The binder covers a patch of strands and loops on a DUF2314 domain-containing protein from Pseudomonadota, a surface that mixes charged, polar and hydrophobic side chains.

The target sequence: MVKYELDNGEEMHADAPETFYLPPLDVRNNIKPEDTVKLVFRIEHDNGFDVERMWVDVKSVTSTGYIGILDNDPYCTEELKSGEVIEFEPKHVIQIYEV

The starting binder, a nanobody: QVQLVESGGGSVQAGGSLRLSCAASGNVRSLRAMGWFRQGPGKEREGVASIRTRSGSIYYTDSVKGRFTISQDNAKNTIYLQMNSLKPEDTAMYFCAGATSVYGQELLESKVTYWGRGTQVTVSS

Predicted complex (target, then binder):
């Protein structure tokens, strides 16, 4: 199992307020099943981490956040694939796919 | 309800090229993947290529890698299959497929929700 972490988009904004933005919290708190969201994956490998921004299809809302299915294949590894179950929170959401 | 309409099939000599199109209409927002399957004479239908409509992630079966290219035009709700370096073994009825949910890299036949009527591709020696 490849190890990954999701970067906190609120912290990314706080670190770079003039260049990094994310949806308002009330929008990120109101994500529904069938929405698709972009998260920042920090993916571990032998020489450190690679960071990839990838889409996740939301399947359910939980008491602490969301469960979804990864919709991208990462560039940096073959050990994390589309179809993997991803747990995340509103703080991780950097974009919502506009239909 | 989604309707899928294929076009671009035909006959070509080995080494030639064809480009298939599949236009989707109806509730196209429900689609999460579109792709191509084919069924050759006396064979089971097999997946050829697919694309995730939102992420753009692409899958190819091994026998077509490097020769076939799938692409999408979301403004037209259309996918394409550019087939180069065609071989007689590529002769088949090609079906457009659409799915409203996906797991894993490959669009499995059991997960397909909507099928087109198919377009014939014939590659002569």

Residues are numbered sequentially along each chain, without an antibody numbering scheme. All structures and binding effects here are computed, and only experiments could confirm them. Each trial makes one replacement in the template, the best design so far.

## Trial 1: position 105

What does asparagine do in place of the binder's Gln105? This CDR3 glutamine hydrogen-bonds to the target's Asp73 and rests against it and Lys81.

Predicted affinity is about the same, and the template stands. The shorter amide only grazes Asp73 and Ser82, while the binder's Arg52 trades its salt bridge to the target's Asp71 for a hydrogen bond to that residue's backbone. Losses and gains may roughly cancel.

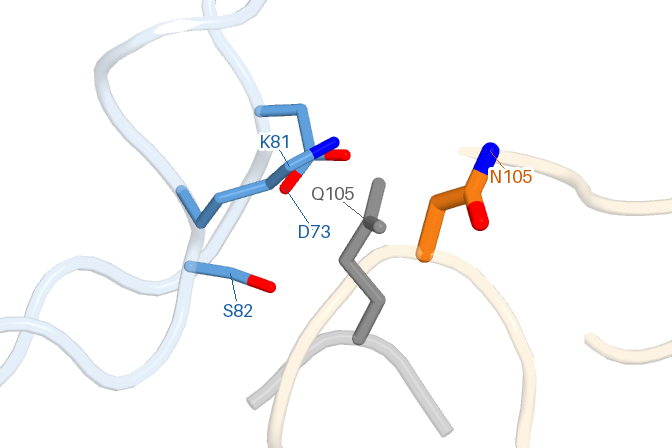
Asparagine (orange) in place of Gln105 (gray), with the target's Asp73, Lys81 and Ser82 (blue). Throughout, dashed lines are the polar contacts of just the one model drawn; the text counts only contacts that most of the models share.

## Trial 2: position 53

How about aspartate in place of Thr53, a CDR2 residue that just brushes the target's Tyr97?

The variant comes out behind in the prediction and is dropped. It has no reliable bound arrangement to inspect, but added negative charge plausibly suits this acidic surface poorly.

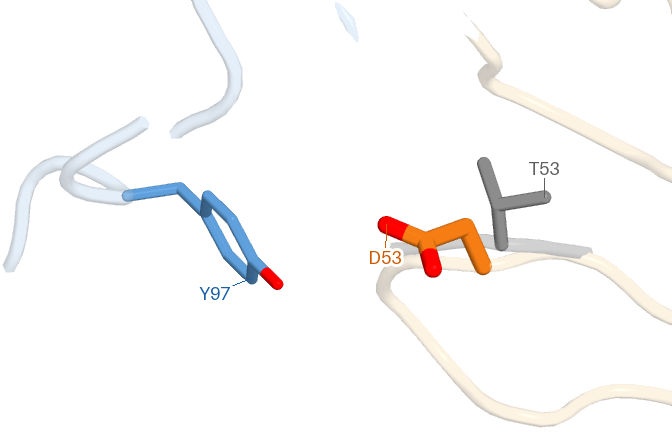
Aspartate in place of Thr53, with the target's Tyr97.

## Trial 3: position 57

What follows from asparagine in place of the binder's Ser57? This CDR2 serine lightly touches the target's Asp71, Asn72 and Asp73.

The replacement is predicted to boost binding and enters the template. Asparagine settles against Asn72 and Asp73, hydrogen-bonding to the latter's backbone and side chain. Its longer reach may explain the gain, although the binder's Tyr103 loses contact with the target's Ile69.

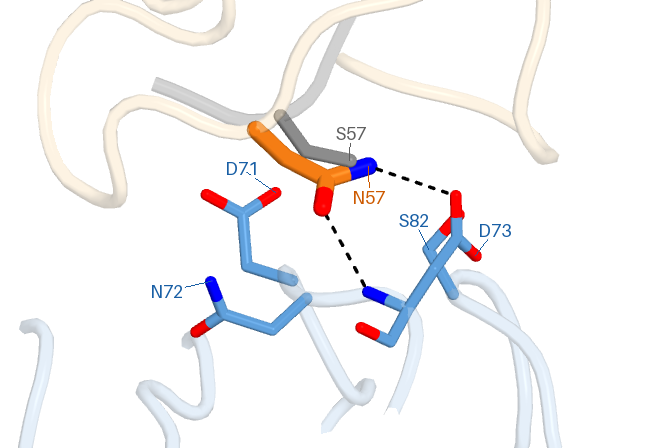
Asparagine in place of Ser57, with the target's Asp71, Asn72, Asp73 and Ser82.

## Trial 4: position 52

What happens with glutamine in place of Arg52? This CDR2 arginine lies against the target's Asp71 and forms a salt bridge with it.

Predicted affinity is far lower, so arginine stays. The modelled complex is too uncertain to read, but a neutral amide cannot balance the aspartate's charge, which is a likely cause.

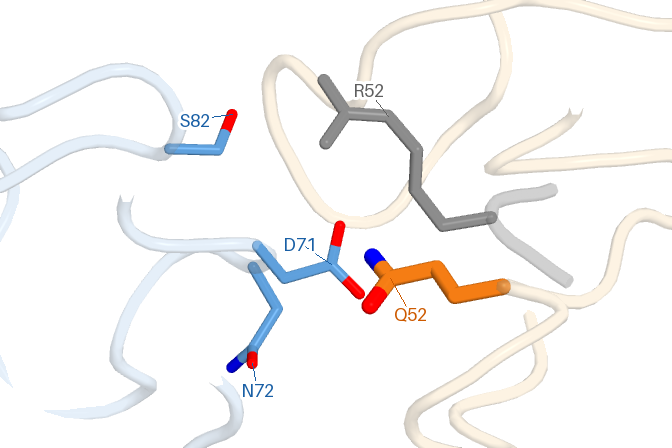
Glutamine in place of Arg52, with the target's Asp71, Asn72 and Ser82.

## Trial 5: position 32

How does tyrosine fare in place of Arg32? In the template, this CDR1 arginine forms salt bridges with the target's Glu34 and Asp57 and hydrogen-bonds to the Glu34 backbone.

The variant is predicted to bind much more weakly and is set aside. No clear docking emerges. Presumably a rigid, uncharged ring cannot substitute for a flexible cation beside these carboxylates.

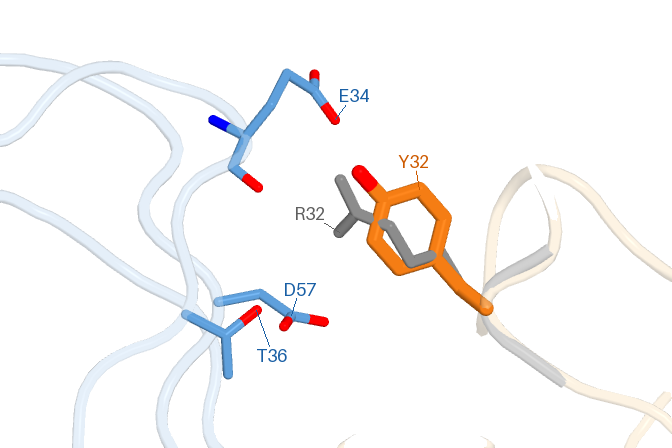
Tyrosine in place of Arg32, laid onto the template's pose, with the target's Glu34, Thr36 and Asp57.

## Trial 6: position 54

What of lysine in place of Arg54? This CDR2 arginine hydrogen-bonds to the target's Thr36 and the backbone of Glu34, and leans on Thr36 and Tyr97.

The replacement is predicted to destabilize the complex severely, and arginine remains. The binder's placement becomes uncertain. Since lysine keeps the charge, the site probably depends on arginine's flat guanidinium group, which donates hydrogen bonds in several directions.

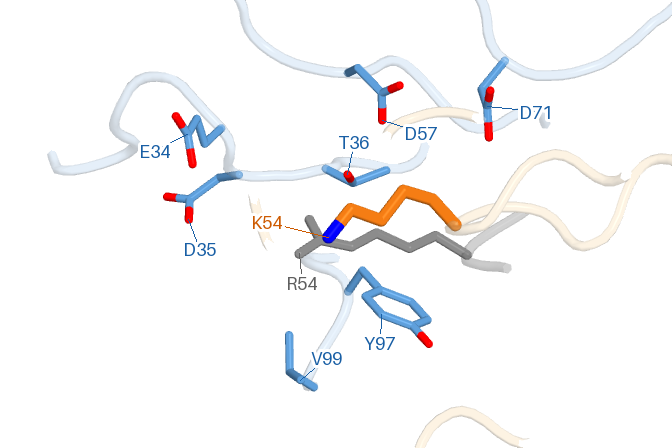
Lysine in place of Arg54, with target residues including Glu34, Thr36 and Tyr97.

## Trial 7: position 55

What does glutamine bring in place of the binder's Ser55? This CDR2 serine nestles against the target's Trp55 and Asp71, hydrogen-bonding to the aspartate's side chain and backbone.

It comes out far behind in the prediction and is not kept. No trustworthy contacts can be read. Glutamine can form hydrogen bonds too, but is probably too long for a spot so close to the target's backbone.

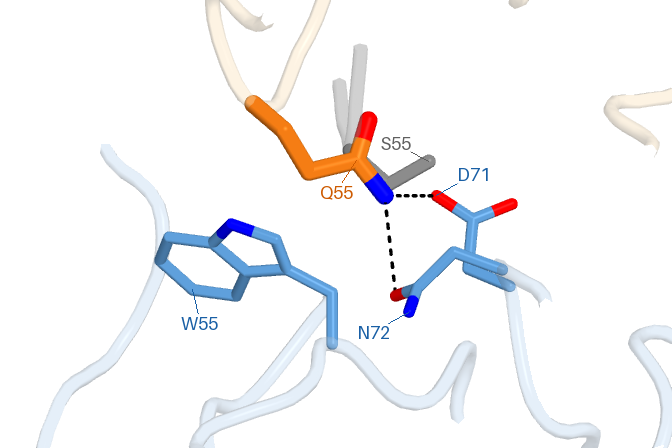
Glutamine in place of Ser55, with the target's Trp55, Asp71 and Asn72.

## Trial 8: position 55

And arginine in place of the same Ser55, beside the target's Trp55 and Asp71?

This is predicted to diminish binding sharply, so serine stays. The binder finds no convincing position. Arginine could in principle pair with the aspartate, but its bulk seems to outweigh any attraction.

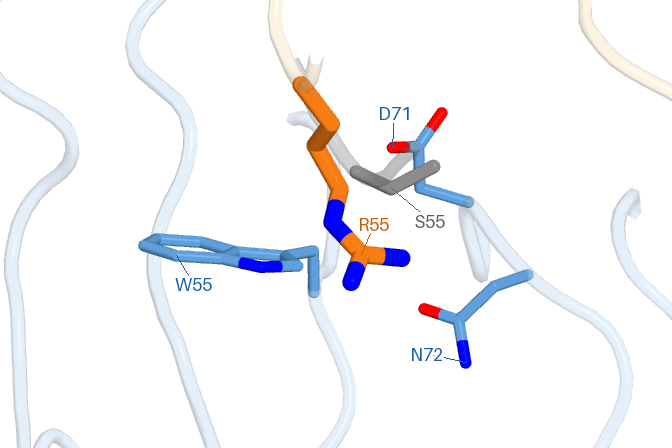
Arginine in place of Ser55, with the target's Trp55, Asp71 and Asn72.

## Trial 9: position 105

What changes with leucine in place of Gln105, which touches the target's Lys81 and hydrogen-bonds to Asp73?

Predicted affinity is much lower, and glutamine is retained. The complex is poorly defined. Asparagine gave up that hydrogen bond at little cost, so the trouble more likely lies in putting a hydrophobic group among charged neighbors.

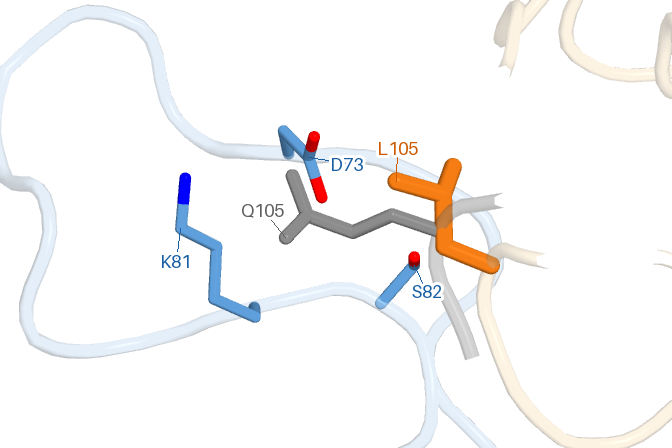
Leucine in place of Gln105, with the target's Asp73, Lys81 and Ser82.

## Trial 10: position 54

How does asparagine do in place of Arg54, which reaches the target's Glu34, Thr36 and Tyr97?

The variant is predicted to bind far more weakly and is discarded. Its docking is unresolved, but asparagine is probably too short to span these partners. Together with the lysine result, this points to a need for arginine's length and shape.

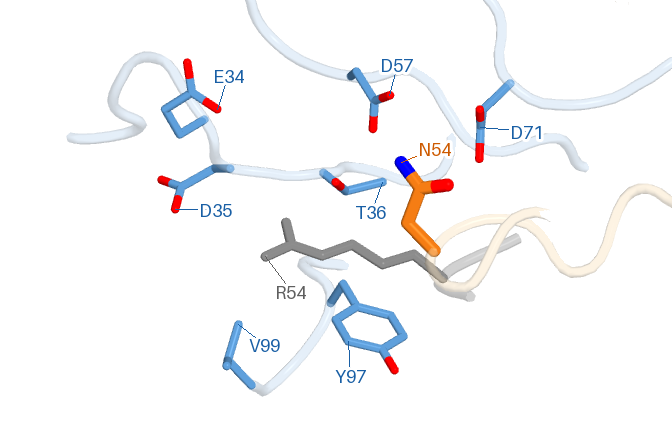
Asparagine in place of Arg54, laid onto the template's pose, with target residues including Glu34, Thr36 and Tyr97.

## Trial 11: position 55

What about valine in place of the binder's Ser55, which sits against the target's Trp55 and hydrogen-bonds to Asp71?

Valine is predicted to destabilize the complex greatly, leaving the template unchanged. No dependable arrangement results. This branched side chain adds width and removes the hydroxyl, so all the replacements tried here suggest a site for something small and polar.

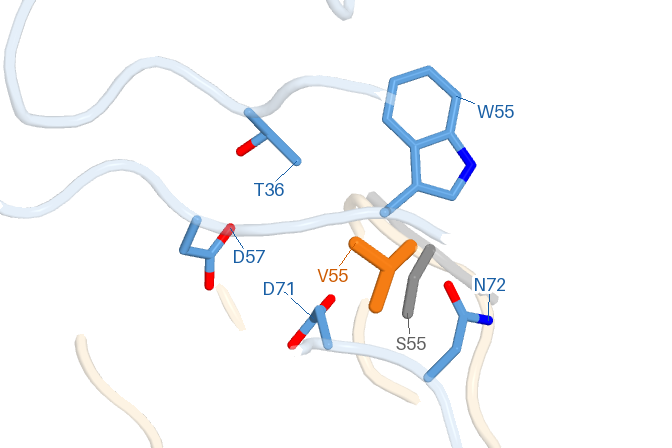
Valine in place of Ser55, laid onto the template's pose, with target residues including Trp55, Asp71 and Asn72.

## Trial 12: position 52

What results from threonine in place of Arg52, the salt-bridge partner of the target's Asp71?

The design comes out far behind in the prediction, and arginine stays. Its contacts cannot be assigned reliably. Like glutamine, threonine is shorter and neutral, suggesting that a long, positive side chain matters here.

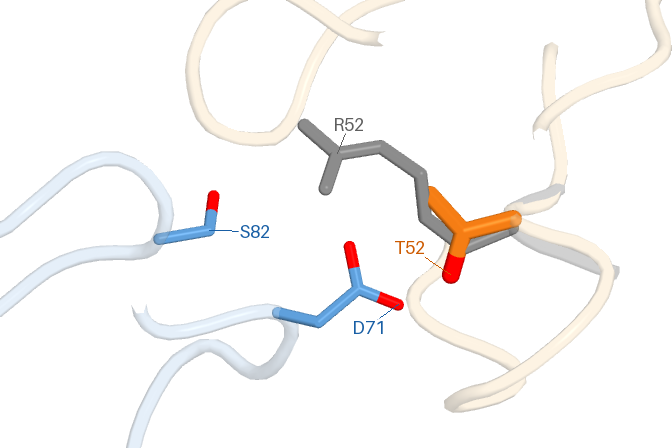
Threonine in place of Arg52, with the target's Asp71 and Ser82.

## Trial 13: position 32

What does lysine do in place of Arg32, which pairs with the target's Glu34 and Asp57?

This variant is predicted to bind more tightly and becomes the template. Lysine keeps the salt bridges and the backbone hydrogen bond, and lies against Glu34, though near the like charge of the target's Lys59. Elsewhere, the backbone of the binder's Val102 gains a hydrogen bond to Lys59, and its Ser55 and Asn57 gain contacts with the target's Asn72 and Ser82, respectively. The binder's Arg54 loses its bond to Glu34, and Gln105 leaves Asp73. The slimmer cation may let the loops settle better while preserving the charge that tyrosine lacked.

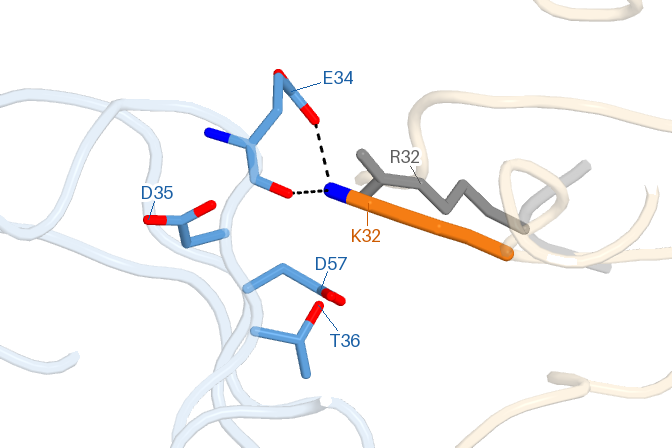
Lysine in place of Arg32, with the target's Glu34, Asp35, Thr36 and Asp57.

## Trial 14: position 57

What happens now with serine in place of the binder's Asn57? The asparagine touches the target's Asn72 and Asp73, and hydrogen-bonds to Ser82 and the Asp73 backbone.

Predicted affinity is higher, and serine is carried forward. It now fits against Asn72 and Asp73 and hydrogen-bonds to the backbones of Asp71 and Asp73. This reverses trial 3, but in a binder carrying Lys32, which may seat the loop so that the shorter side chain reaches the target.

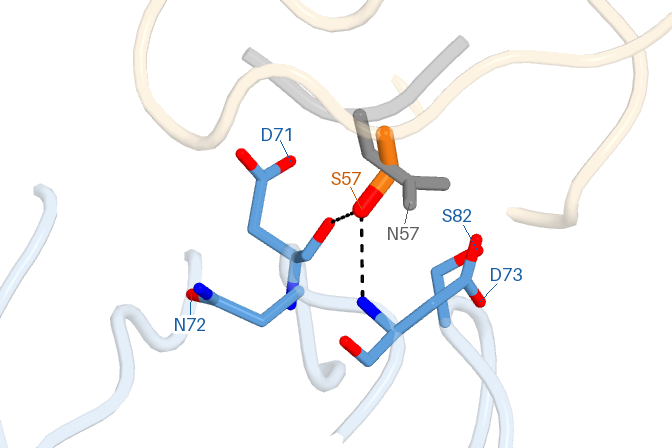
Serine in place of Asn57, with the target's Asp71, Asn72, Asp73 and Ser82.

## Trial 15: position 29

How does phenylalanine fare in place of Arg29? This CDR1 arginine lies along the target's Tyr97 and Val99 and hydrogen-bonds to the Glu98 backbone.

The replacement is predicted to diminish binding greatly and is not adopted. The ring makes only glancing contact with Val99. It apparently cannot match arginine's reach, and it has no hydrogen-bond donor.

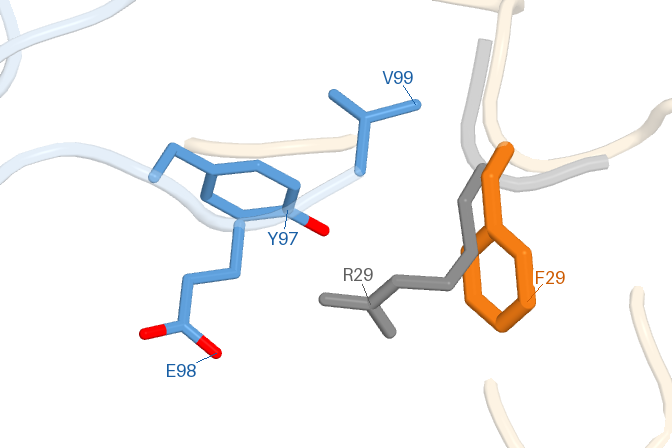
Phenylalanine in place of Arg29, with the target's Tyr97, Glu98 and Val99.

## Trial 16: position 57

What of aspartate in place of the binder's Ser57, which hydrogen-bonds to the backbones of the target's Asp71 and Asp73?

Predicted affinity is far lower, so serine remains. No credible complex emerges. Similarly sized asparagine was accommodated, making repulsion from the target's aspartates the likely cause.

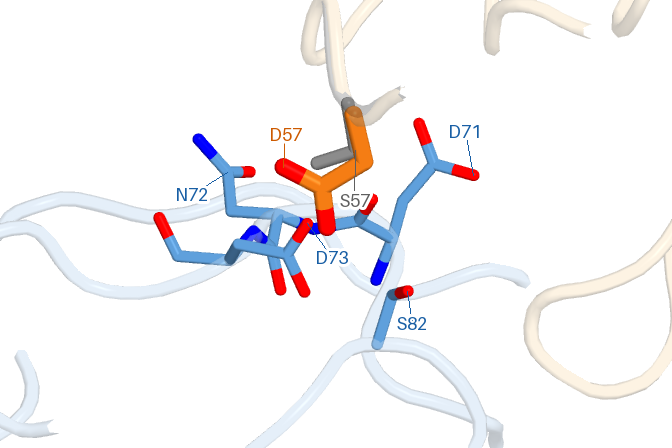
Aspartate in place of Ser57, laid onto the template's pose, with the target's Asp71, Asn72, Asp73 and Ser82.

## Trial 17: position 57

And proline in place of that same Ser57, against the target's loop from Asp71 to Asp73?

It comes out far behind in the prediction, and the template stands. The binding arrangement is uncertain. Proline donates no hydrogen bonds and restricts the backbone, and either could disturb the fit of CDR2.

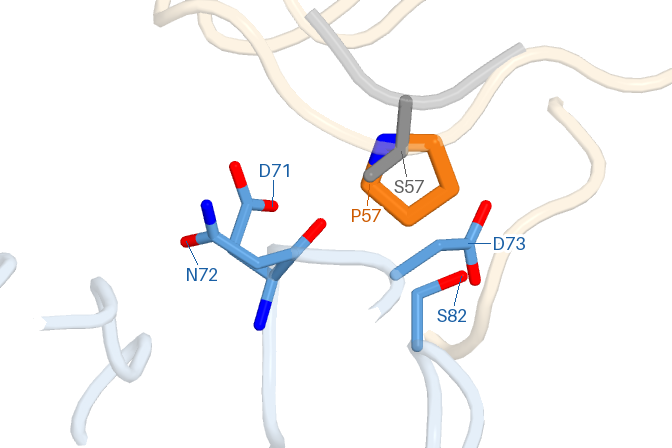
Proline in place of Ser57, laid onto the template's pose, with the target's Asp71, Asn72, Asp73 and Ser82.

## What this target wants

The best design overall comes from trial 14: QVQLVESGGGSVQAGGSLRLSCAASGNVRSLKAMGWFRQGPGKEREGVASIRTRSGSIYYTDSVKGRFTISQDNAKNTIYLQMNSLKPEDTAMYFCAGATSVYGQELLESKVTYWGRGTQVTVSS

It comes out far ahead of the start in the prediction, with a confidently modelled interface. Because position 57 returns to serine, the only net replacement is lysine in place of Arg32.

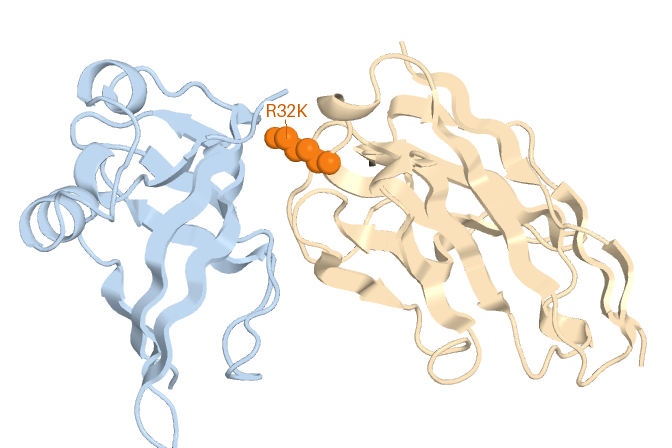
The final complex, with the target pale blue, the binder pale orange and the side chain that differs from the start as orange spheres.

The predictions favor long, positive side chains on CDR1 and CDR2, each matched to its site. The binder's Lys32 pairs with the target's Glu34, and Arg52 with Asp71. The binder's Arg54 lies against the target's Thr36 and Tyr97, where charge alone seems insufficient, and Arg29 follows the target's tail from Tyr97 to Val99.

Against the target's loop from Asp71 to Asp73, they favor small, neutral hydrogen-bond donors: serine at binder position 55, and at 57 when Lys32 is present. In CDR3, an amide suits position 105, near the target's Lys81. The binder's Ser101, Val102 and Tyr103 contact the target's Glu34 or Lys59, but their preferences are untested.

The predictions argue against negative charge at binder positions 53 and 57, aromatic rings at 29 and 32, shorter side chains at 52 and 54, extra bulk at 55, proline at 57 and a hydrophobic side chain at 105.